Antibody mutations at the surface of 2'-deoxynucleoside 5'-phosphate N-hydrolase 1

A lone tryptophan marks the site addressed here on 2'-deoxynucleoside 5'-phosphate N-hydrolase 1. It shares a helix with a glutamate and a methionine, and the site continues across a strand and a serine-rich loop to another helix. The binder is an antibody Fv. All structures and effects described here are predictions from a model, untested by experiment.

Target sequence: MNIYFCGSIRGGRQDVNIYQRIVKKLQQYGTVLTEHVSSGSLSEKGEDAALDGDKAIHDRDVEWLMMADVIVAEVTQPSLGVGYELGRAVALNKRVFCLFRPSSGKVLSAMIRGASTNSLFQVRDYTEDEVESILEKYFNTIGKN

Starting Fv: VH: QVQLQESGPGLVKPSETLSLTCTVSGFSISKSDWHWVRQAPGKGLEWLGVILKGGLVLYNTPFTSRLTISVDTSKNQFSLKLSSVTAADTAVYYCARDVIGILTHWGQGTLVTVSS VL: EIVLTQSPDFQSVTPKEKVTITCRASQSIRKLLHWYQQKPDQSPKLLIKHASELASGIPSRFSGSGSGTDFTLTINSLEAEDAATYYCQQGLAIPFTFGQGTKLEIK

Here is the predicted structure of the unmutated complex.
């Protein structure tokens, strides 16, 4: 099973710690593709300074979305990139599991929360202590189908 | 000109913790992703893990309980700690810089022997 | 995990001959396959990125091809300095994985 994990890394240490726990848990269920593979902010002069840096990242992440069997998204930190990827995933009829922490005090976009169904696109509010058990229940549920 | 250099003890006793540091020069460590790779004598390359920009660390599955990768931006260094080592952990350890999933720059490697 | 299988494991070759090394992936990695050269007692050195793009400073006798699951590294006119072990690496998925290596020796 190919699992694509996405989430904004701009939220600081709390987000990084929870993301590490999520990825570690996801590795029990399959091969984890992560958007966090680097495109280096410093490229080799002349060769890697090509304008295709953003295009290469975009095309690779779209390719990962296409290869994924399931997308897991931590959506607590607002991100245009994550939102775009979730929109593409819905259009591709991919299975999506969004995780949101209400304890952050943030409000999840209506575009993401409103997309939730009992089927392919699910949004789950969680506390950090629950994350491994929520993932286990989710993957056990989709593994029965 | 990006350069990487591994440093640390060359001999570690079984059950102890292997600890290595990679010193990066010519590039800010906060602006790239950094990997650890090892190679047992006469064997192939084995990927251990990566520390990404922003501090997210991803490990190869067999090492998730024993391996810690960390960064010290003030020293432009990143580190590896591998706990509960055995003779099977004897290897040359390399640090490497990631550019778009490509390991473009490698350190010289340092041999660590696990022996009593 | 994505397994990379190289062939052959070992090859004894004569200078100026054409050498071909293959790498097969257990699932499609599209073009995210990279080749490294490792000479004895040295660290790996990047040769080919994205299946077919020569890395900076690499002689034109090296070339790469393939996409999906089947990839090839070619040395068109082998030189004595090309005696080394060659590794493929996939950069698609965690964990990153390497092929088992192909050792070239000069006759």
């Amino acid at each position: 099973m190919n699992i694509y994990f996405c989430g904004s890394i701009r939220g600081g240490r709390q987000d990084v710690n929870i993301y590490q726990r999520i990825v570690k848990k996801l590795q029990q269920y399959g091969t984890v593709l992560t958007e966090h593979v680097s495109s280096g902010s410093l490229s080799e002069k002349g060769e890697d300074a090509a304008l295709d840096g953003d295009k290469a990242i975009h095309d690779r992440d779209v390719e990962w979305l296409m290869m994924a069997d399931v997308i897991v998204a931590e959506v607590t930190q607002p991100s245009l990139g994550v939102g775009y990827e979730l929109g593409r995933a819905v259009a591709l009829n991919k299975r999506v599991f969004c995780l949101f922490r209400p304890s952050s005090g943030k409000v999840l976009s209506a575009m993401i929360r409103g997309a939730s169904t009992n089927s392919l696109f699910q949004v789950r509010d969680y506390t950090e202590d629950e994350v491994e058990s929520i993932l286990e229940k989710y993957f056990n549920t989709i593994g029965k189908n | 000109q990006v350069q990487l250099q591994e440093s640390g003890p060359g001999l570690v006793k079984p059950s102890e913790t292997l600890s290595l540091t990679c010193t990066v020069s010519g590039f800010s460590i906060s602006k790239s992703d950094w990997h650890w790779v090892r190679q047992a004598p006469g064997k192939g390359l084995e990927w251990l893990g990566v520390i990404l920009k922003g501090g997210l660390v991803l490990y190869n599955t067999p090492f998730t309980s024993r391996l810690t990768i960390s960064v010290d931006t003030s020293k432009n260094q990143f580190s590896l700690k591998l706990s509960s080592v055995t003779a099977a952990d004897t290897a040359v350890y390399y640090c490497a810089r990631d550019v778009i999933g490509i390991l473009t720059h490698w350190g010289q490697g340092t041999l660590v022997t696990v022996s009593s | 995990e994505i397994v990379l299988t190289q062939s052959p494991d070992f090859q004894s070759v004569t200078p100026k001959e054409k050498v071909t090394i293959t790498c097969r992936a257990s699932q499609s990695i599209r073009k995210l396959l990279h080749w490294y050269q490792q000479k004895p007692d040295q660290s790996p050195k990047l040769l080919i990125k994205h299946a077919s793009e020569l890395a900076s400073g690499i002689p034109s006798r090296f070339s790469g091809s393939g996409s999906g699951t089947d990839f090839t590294l070619t040395i068109n006119s082998l030189e004595a300095e090309d005696a080394a072990t060659y590794y493929c690496q996939q950069g698609l998925a965690i964990p990153f994985t390497f092929g088992q290596g192909t050792k070239l020796e000069i006759k």

Numbering runs sequentially along each chain and follows no antibody scheme. Binder residues carry the prefix VH or VL, and residues without it belong to the target.

At the start, VL L92 lies against W64 and M67, VL R30 forms a salt bridge with E63, and VL I94 makes a backbone-to-backbone hydrogen bond with V32. In CDR-H2, VH L52 meets H36, VH L56 covers Y19 and Q20, and VH L58 rests on V23. Each trial mutates the best design so far, called the template, and is compared with it.

1. Predicted binding by the VL S56N + L92R variant trails that of the template. VL S56, in CDR-L2, has no lasting contact to lose, whereas VL L92, in CDR-L3, covers W64 and M67. A charged arginine plausibly suits that hydrophobic patch poorly, but the variant cannot be placed reliably on the target, so its contacts are unknown. The template stands.

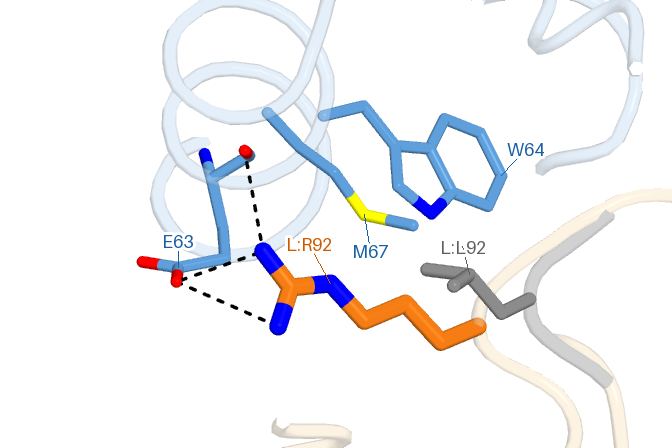
The VL L92R site is shown with the old side chain in gray, the new one in orange, and target E63, W64 and M67 in blue. Each close-up shows one of several predicted models, with close polar atoms joined by dashes; the text counts only contacts that most of the models share.

2. Swap in VH L52F + VL I94F and the Fv ends up a weaker binder in the model. Both mutations put rings in place of aliphatic side chains, one beside H36 and one at the backbone pairing with V32. No trustworthy bound structure emerges, so neither can be singled out, and neither is kept.

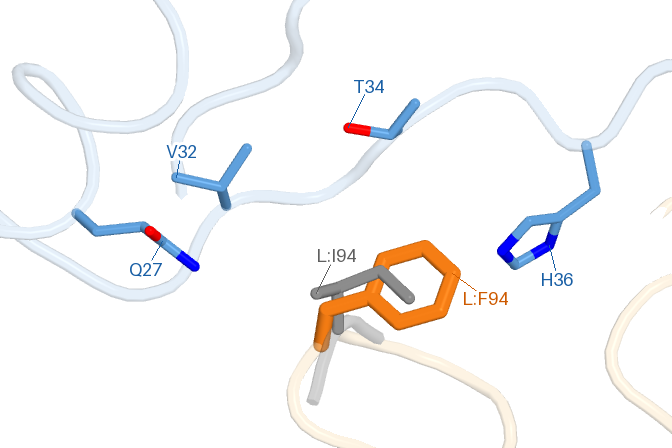
VL I94F is shown with target Q27, V32, T34 and H36.

3. With VH G54V + I100L, predicted binding goes up. VH G54, in CDR-H2, only grazes V16, while valine supplies a hydrophobic side chain that reaches I9. VH position 100, in CDR-H3, stays in light contact with the serine-rich loop, but VH D98 and the backbone of VH G101 gain hydrogen bonds to S38, and VH L52 gains V37. Either mutation may contribute, and both enter the template.

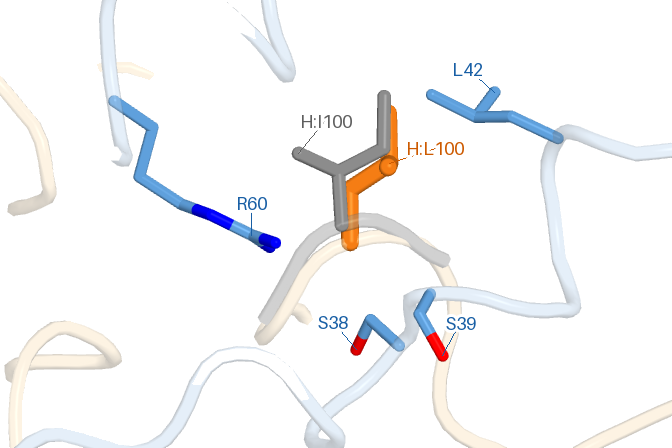
VH I100L is shown with target S38, S39, L42 and R60.

4. Computed binding by the VH L100V + VL R30G variant falls below that of the template. VH L100 merely brushes S38 and S41, but VL R30, in CDR-L1, lies along E63 and pairs with its charge. Glycine can do neither, which is a likely cost, although the variant's placement is too uncertain to confirm it. Both mutations are dropped.

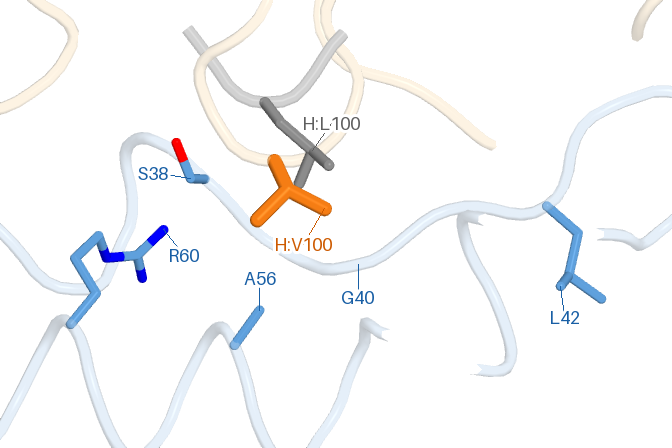
VH L100V is shown with target S38, G40, L42, A56 and R60.

5. Swap in VL L92F + A93G and the Fv is predicted to be a stronger binder. VL F92 meets L33, W64 and M67, just as leucine does in the template, and VL G93 skims T31, V32 and L33 as alanine does. A broad ring may fill the hydrophobic patch better, and glycine may let the loop adjust. The contacts alone do not explain the gain, since VL I94 and VL F96 lose V37 and VH K53 loses a hydrogen bond to G40. Both mutations carry forward.

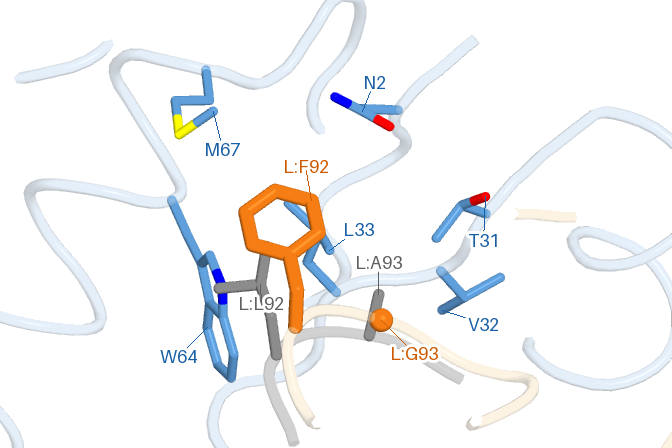
VL L92F + A93G is shown with target N2, T31, V32, L33, W64 and M67.

6. With VH L100I + VL I94F, modelled binding rises. VL F94 keeps the backbone bond to V32 and adds packing against T34 and V37. The return to VH I100 gives up a backbone hydrogen bond to S38, while VH D33 and VH K53 settle against that serine. The ring's added reach is a plausible source of the gain, which suggests that trial 2 reflects VH L52F or the earlier template. Both mutations are kept.

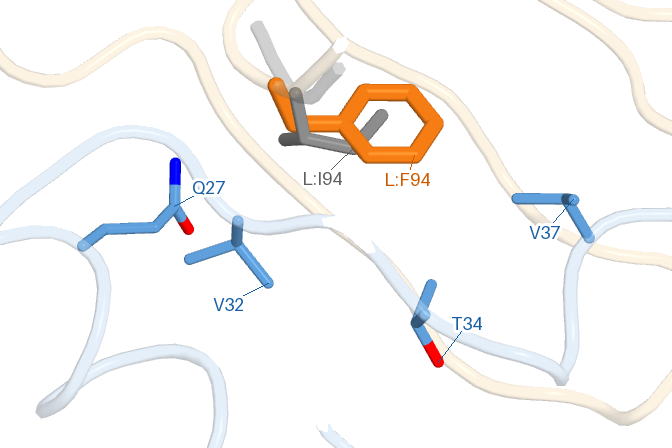
VL I94F is shown beside target Q27, V32, T34 and V37.

7. Binding by the VH L52F + V54N variant is expected to trail that of the template. VH F52 finds the same partners as leucine, H36 and V37. VH N54 trades the valine's hydrophobic contact with I9 for a hydrogen bond to H36, and VH L56 loses V16. That polar bond may not repay the lost packing, though the larger ring could also be responsible. The template is unchanged.

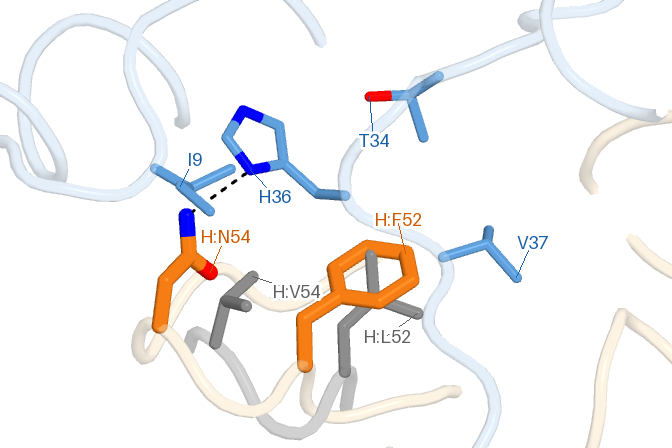
VH L52F + V54N is shown with target I9, T34, H36 and V37.

8. Introduce VH L52F + VL L32F and the model gives a weaker binder. VL L32, in CDR-L1, hardly reaches W64, whereas its replacement presses against R60 and E63. VH F52 retains H36 and V37, but the Fv shifts, separating VH D33 from S38 and VH L56 from V16. The added bulk seems to be accommodated at the expense of existing contacts, and the pair is discarded.

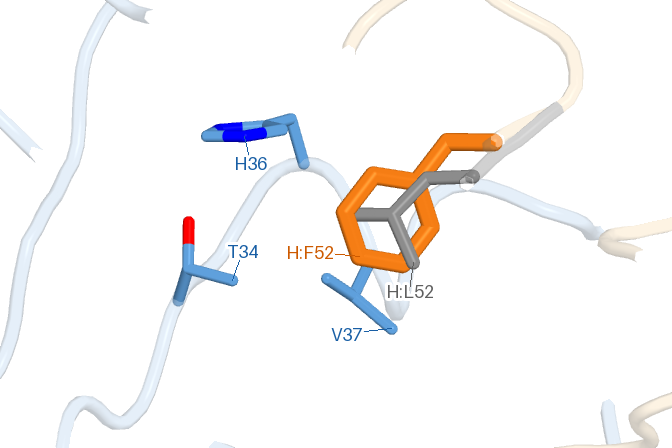
VH L52F is shown with target T34, H36 and V37.

9. With VH L52F + V99R, predicted binding goes down. VH V99, in CDR-H3, just grazes S41, while arginine forms a salt bridge with D52, bonds to the D48 backbone and lies against L51. Meanwhile VH F52 exchanges V37 for T34, and packing is lost between VH D33 and S38 and between VH L56 and V16. Attractive new contacts apparently fail to offset disturbance of the established ones. Neither mutation is kept.

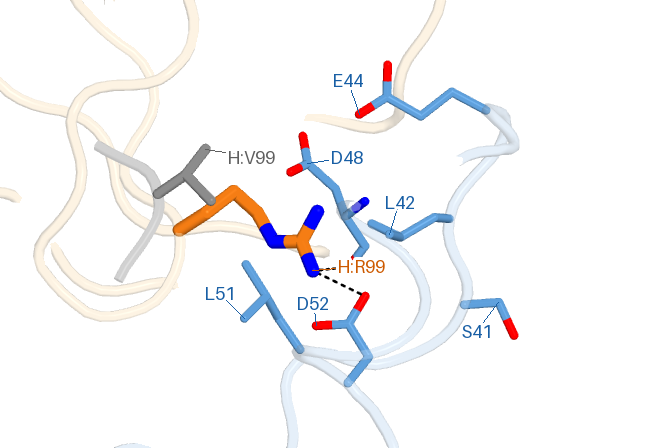
VH V99R is shown with target S41, L42, E44, D48, L51 and D52.

10. Modelled binding by the VL F92L + F94L variant falls short of the template's. VL L92 keeps M67 and gains a backbone hydrogen bond to W64, but gives up N2 and L33. VL L94 loses both the bond to V32 and the close fit against T34 and V37, and the Fv moves. Leucine is still hydrophobic, so the size and flat shape of the rings probably matter. Both phenylalanines stay.

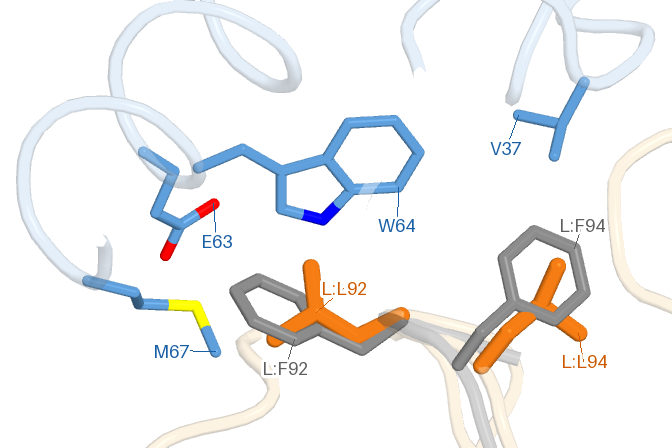
VL F92L + F94L is shown with target V37, E63, W64 and M67, the old binder laid onto the new pose.

11. Swap in VH S32A + L52F and the Fv ends up with weaker computed binding. VH S32, in CDR-H1, has only a glancing contact with S38, which alanine loses. VH F52 leaves H36 and V37 and scarcely meets T34, while VH D33 and VH K53 lose their packing against S38. Every pairing with VH L52F so far fares worse, which implicates the ring without isolating it. The template stands.

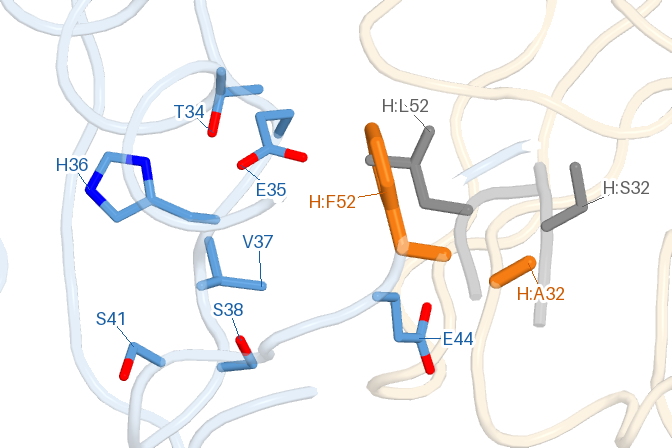
VH S32A + L52F is shown with target T34, H36, V37, S38 and neighbouring residues.

12. With VH S32G + L58A, predicted binding drops sharply. VH A58 no longer reaches V23 and only brushes Q27, and VH G32 loses the serine's faint contact with S38. The Fv shifts, and VH D33 and VH K53 release S38. Losing the leucine's hydrophobic support on the helix is a likely cause, though glycine could also loosen CDR-H1. Both mutations are dropped.

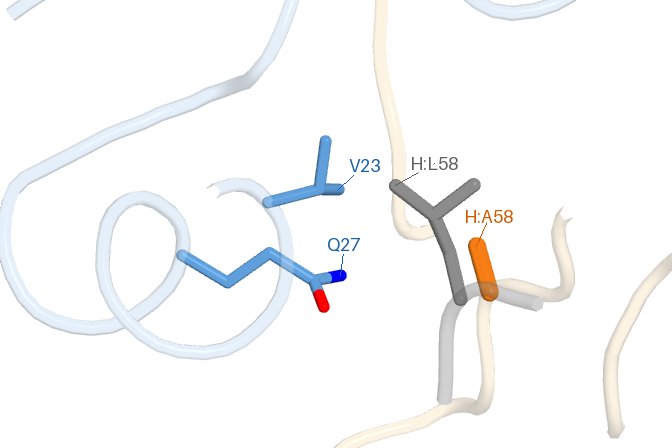
VH L58A is shown with target V23 and Q27.

13. Computed binding by the VH Y59W + VL F94T variant lags behind that of the template. VH W59, in CDR-H2, preserves the backbone bond to Q27 and adds packing against Q20 and K24. VL T94 keeps its backbone pairing with V32 and adds a side-chain hydrogen bond there, but leaves T34 and V37 uncovered. A small polar group seems a poor substitute for the ring, although VH L56 also loses V16. The template is unchanged.

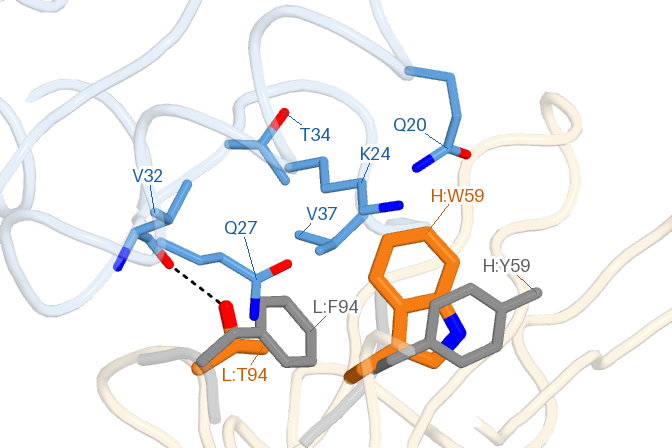
VH Y59W + VL F94T is shown with target Q20, K24, Q27, V32, T34 and V37.

14. Put in VL G93S + F94R and the Fv is predicted to be a far weaker binder. In the template, VL G93 skims T31 and V32, and VL F94 covers T34 and V37. Arginine would bring charge to a largely nonpolar spot, and serine may restrict the loop, but there is no dependable bound structure against which to check either idea. Neither is kept.

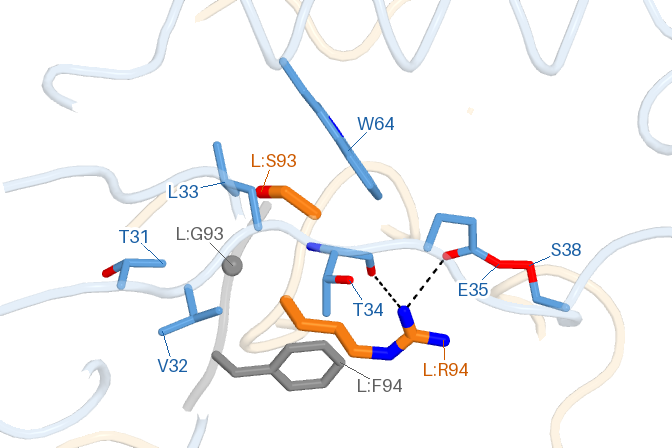
VL G93S + F94R is shown with target T31, V32, L33, T34, E35, S38 and W64.

15. With VH D33L + Y59R, modelled binding declines. VH D33, in CDR-H1, sits against S38 and accepts a hydrogen bond from its backbone. A leucine side chain cannot make that bond and meets V37 instead, while VH L52 loses V37 and VH K53 loses S38. VH R59 retains the backbone bond to Q27, so the missing aspartate is the likelier cause. The pair is discarded.

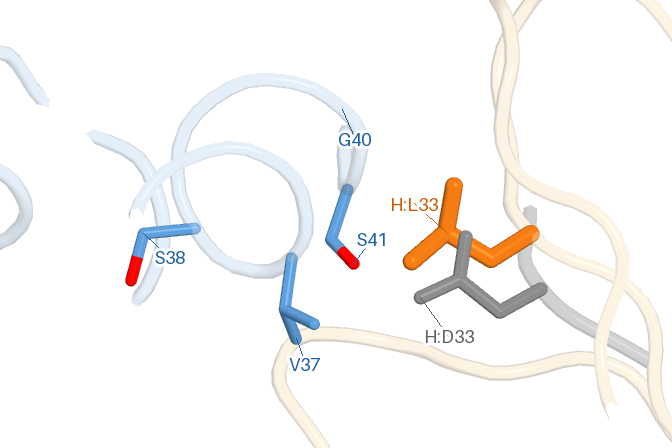
VH D33L is shown with target V37, S38, G40 and S41.

16. Predicted binding by the VH K31Y + VL F94I variant trails that of the template. VH position 31, in CDR-H1, is peripheral either way, with lysine grazing S38 and E44 and tyrosine grazing S41. VL I94 holds the backbone bond to V32 but loses T34 and V37, and packing around S38 also thins. This agrees with trial 6 in favoring the ring, though neither trial changes it alone. The template stands.

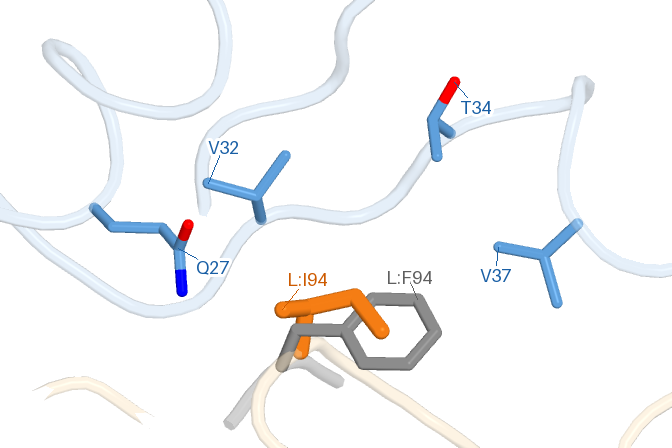
VL F94I is shown with target Q27, V32, T34 and V37.

The best design overall is the template from trial 6. It differs from the start by VH G54V and VL L92F + A93G + I94F, since VH position 100 has returned to isoleucine. Its predicted binding is far better than that of the starting Fv, and its interface is modelled with moderate confidence.

Final Fv: VH: QVQLQESGPGLVKPSETLSLTCTVSGFSISKSDWHWVRQAPGKGLEWLGVILKVGLVLYNTPFTSRLTISVDTSKNQFSLKLSSVTAADTAVYYCARDVIGILTHWGQGTLVTVSS VL: EIVLTQSPDFQSVTPKEKVTITCRASQSIRKLLHWYQQKPDQSPKLLIKHASELASGIPSRFSGSGSGTDFTLTINSLEAEDAATYYCQQGFGFPFTFGQGTKLEIK

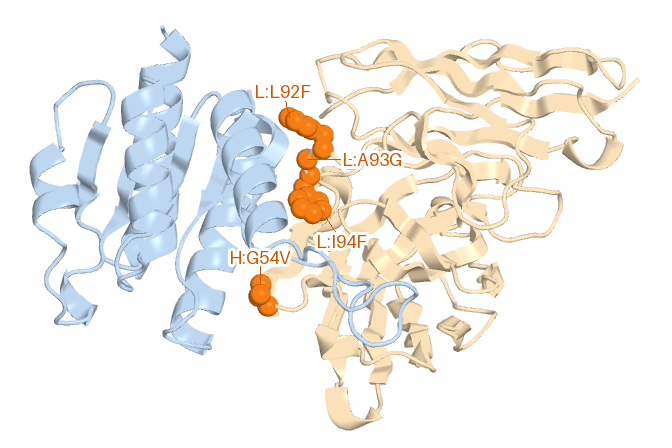
The whole final complex is shown with the target in pale blue, the binder in pale orange and the side chains that differ from the start as orange spheres.

The predictions favor a binder that holds this target mainly through CDR-L3 and CDR-H2. In CDR-L3 they favor aromatic rings on either side of VL G93, with VL F92 over N2, L33 and M67, and VL F94 over T34 and V37 while its backbone pairs with V32. In CDR-H2 they favor aliphatic side chains: VH L52 against H36 and V37, VH V54 against I9, and VH L56 and VH L58 along the helix from V16 to V23. Polar support comes from VH D33 at S38, the VH Y59 backbone at Q27, and the positive charge of VL R30 at E63.

Because the mutations come in pairs, each preference is an inference. With that limit, the predictions argue against arginine or smaller side chains at VL positions 92 and 94, a ring at VH position 52, a polar replacement for VH V54, shortening VH L58, and removing VH D33 or VL R30. They favor preserving this arrangement over adding contacts that displace it.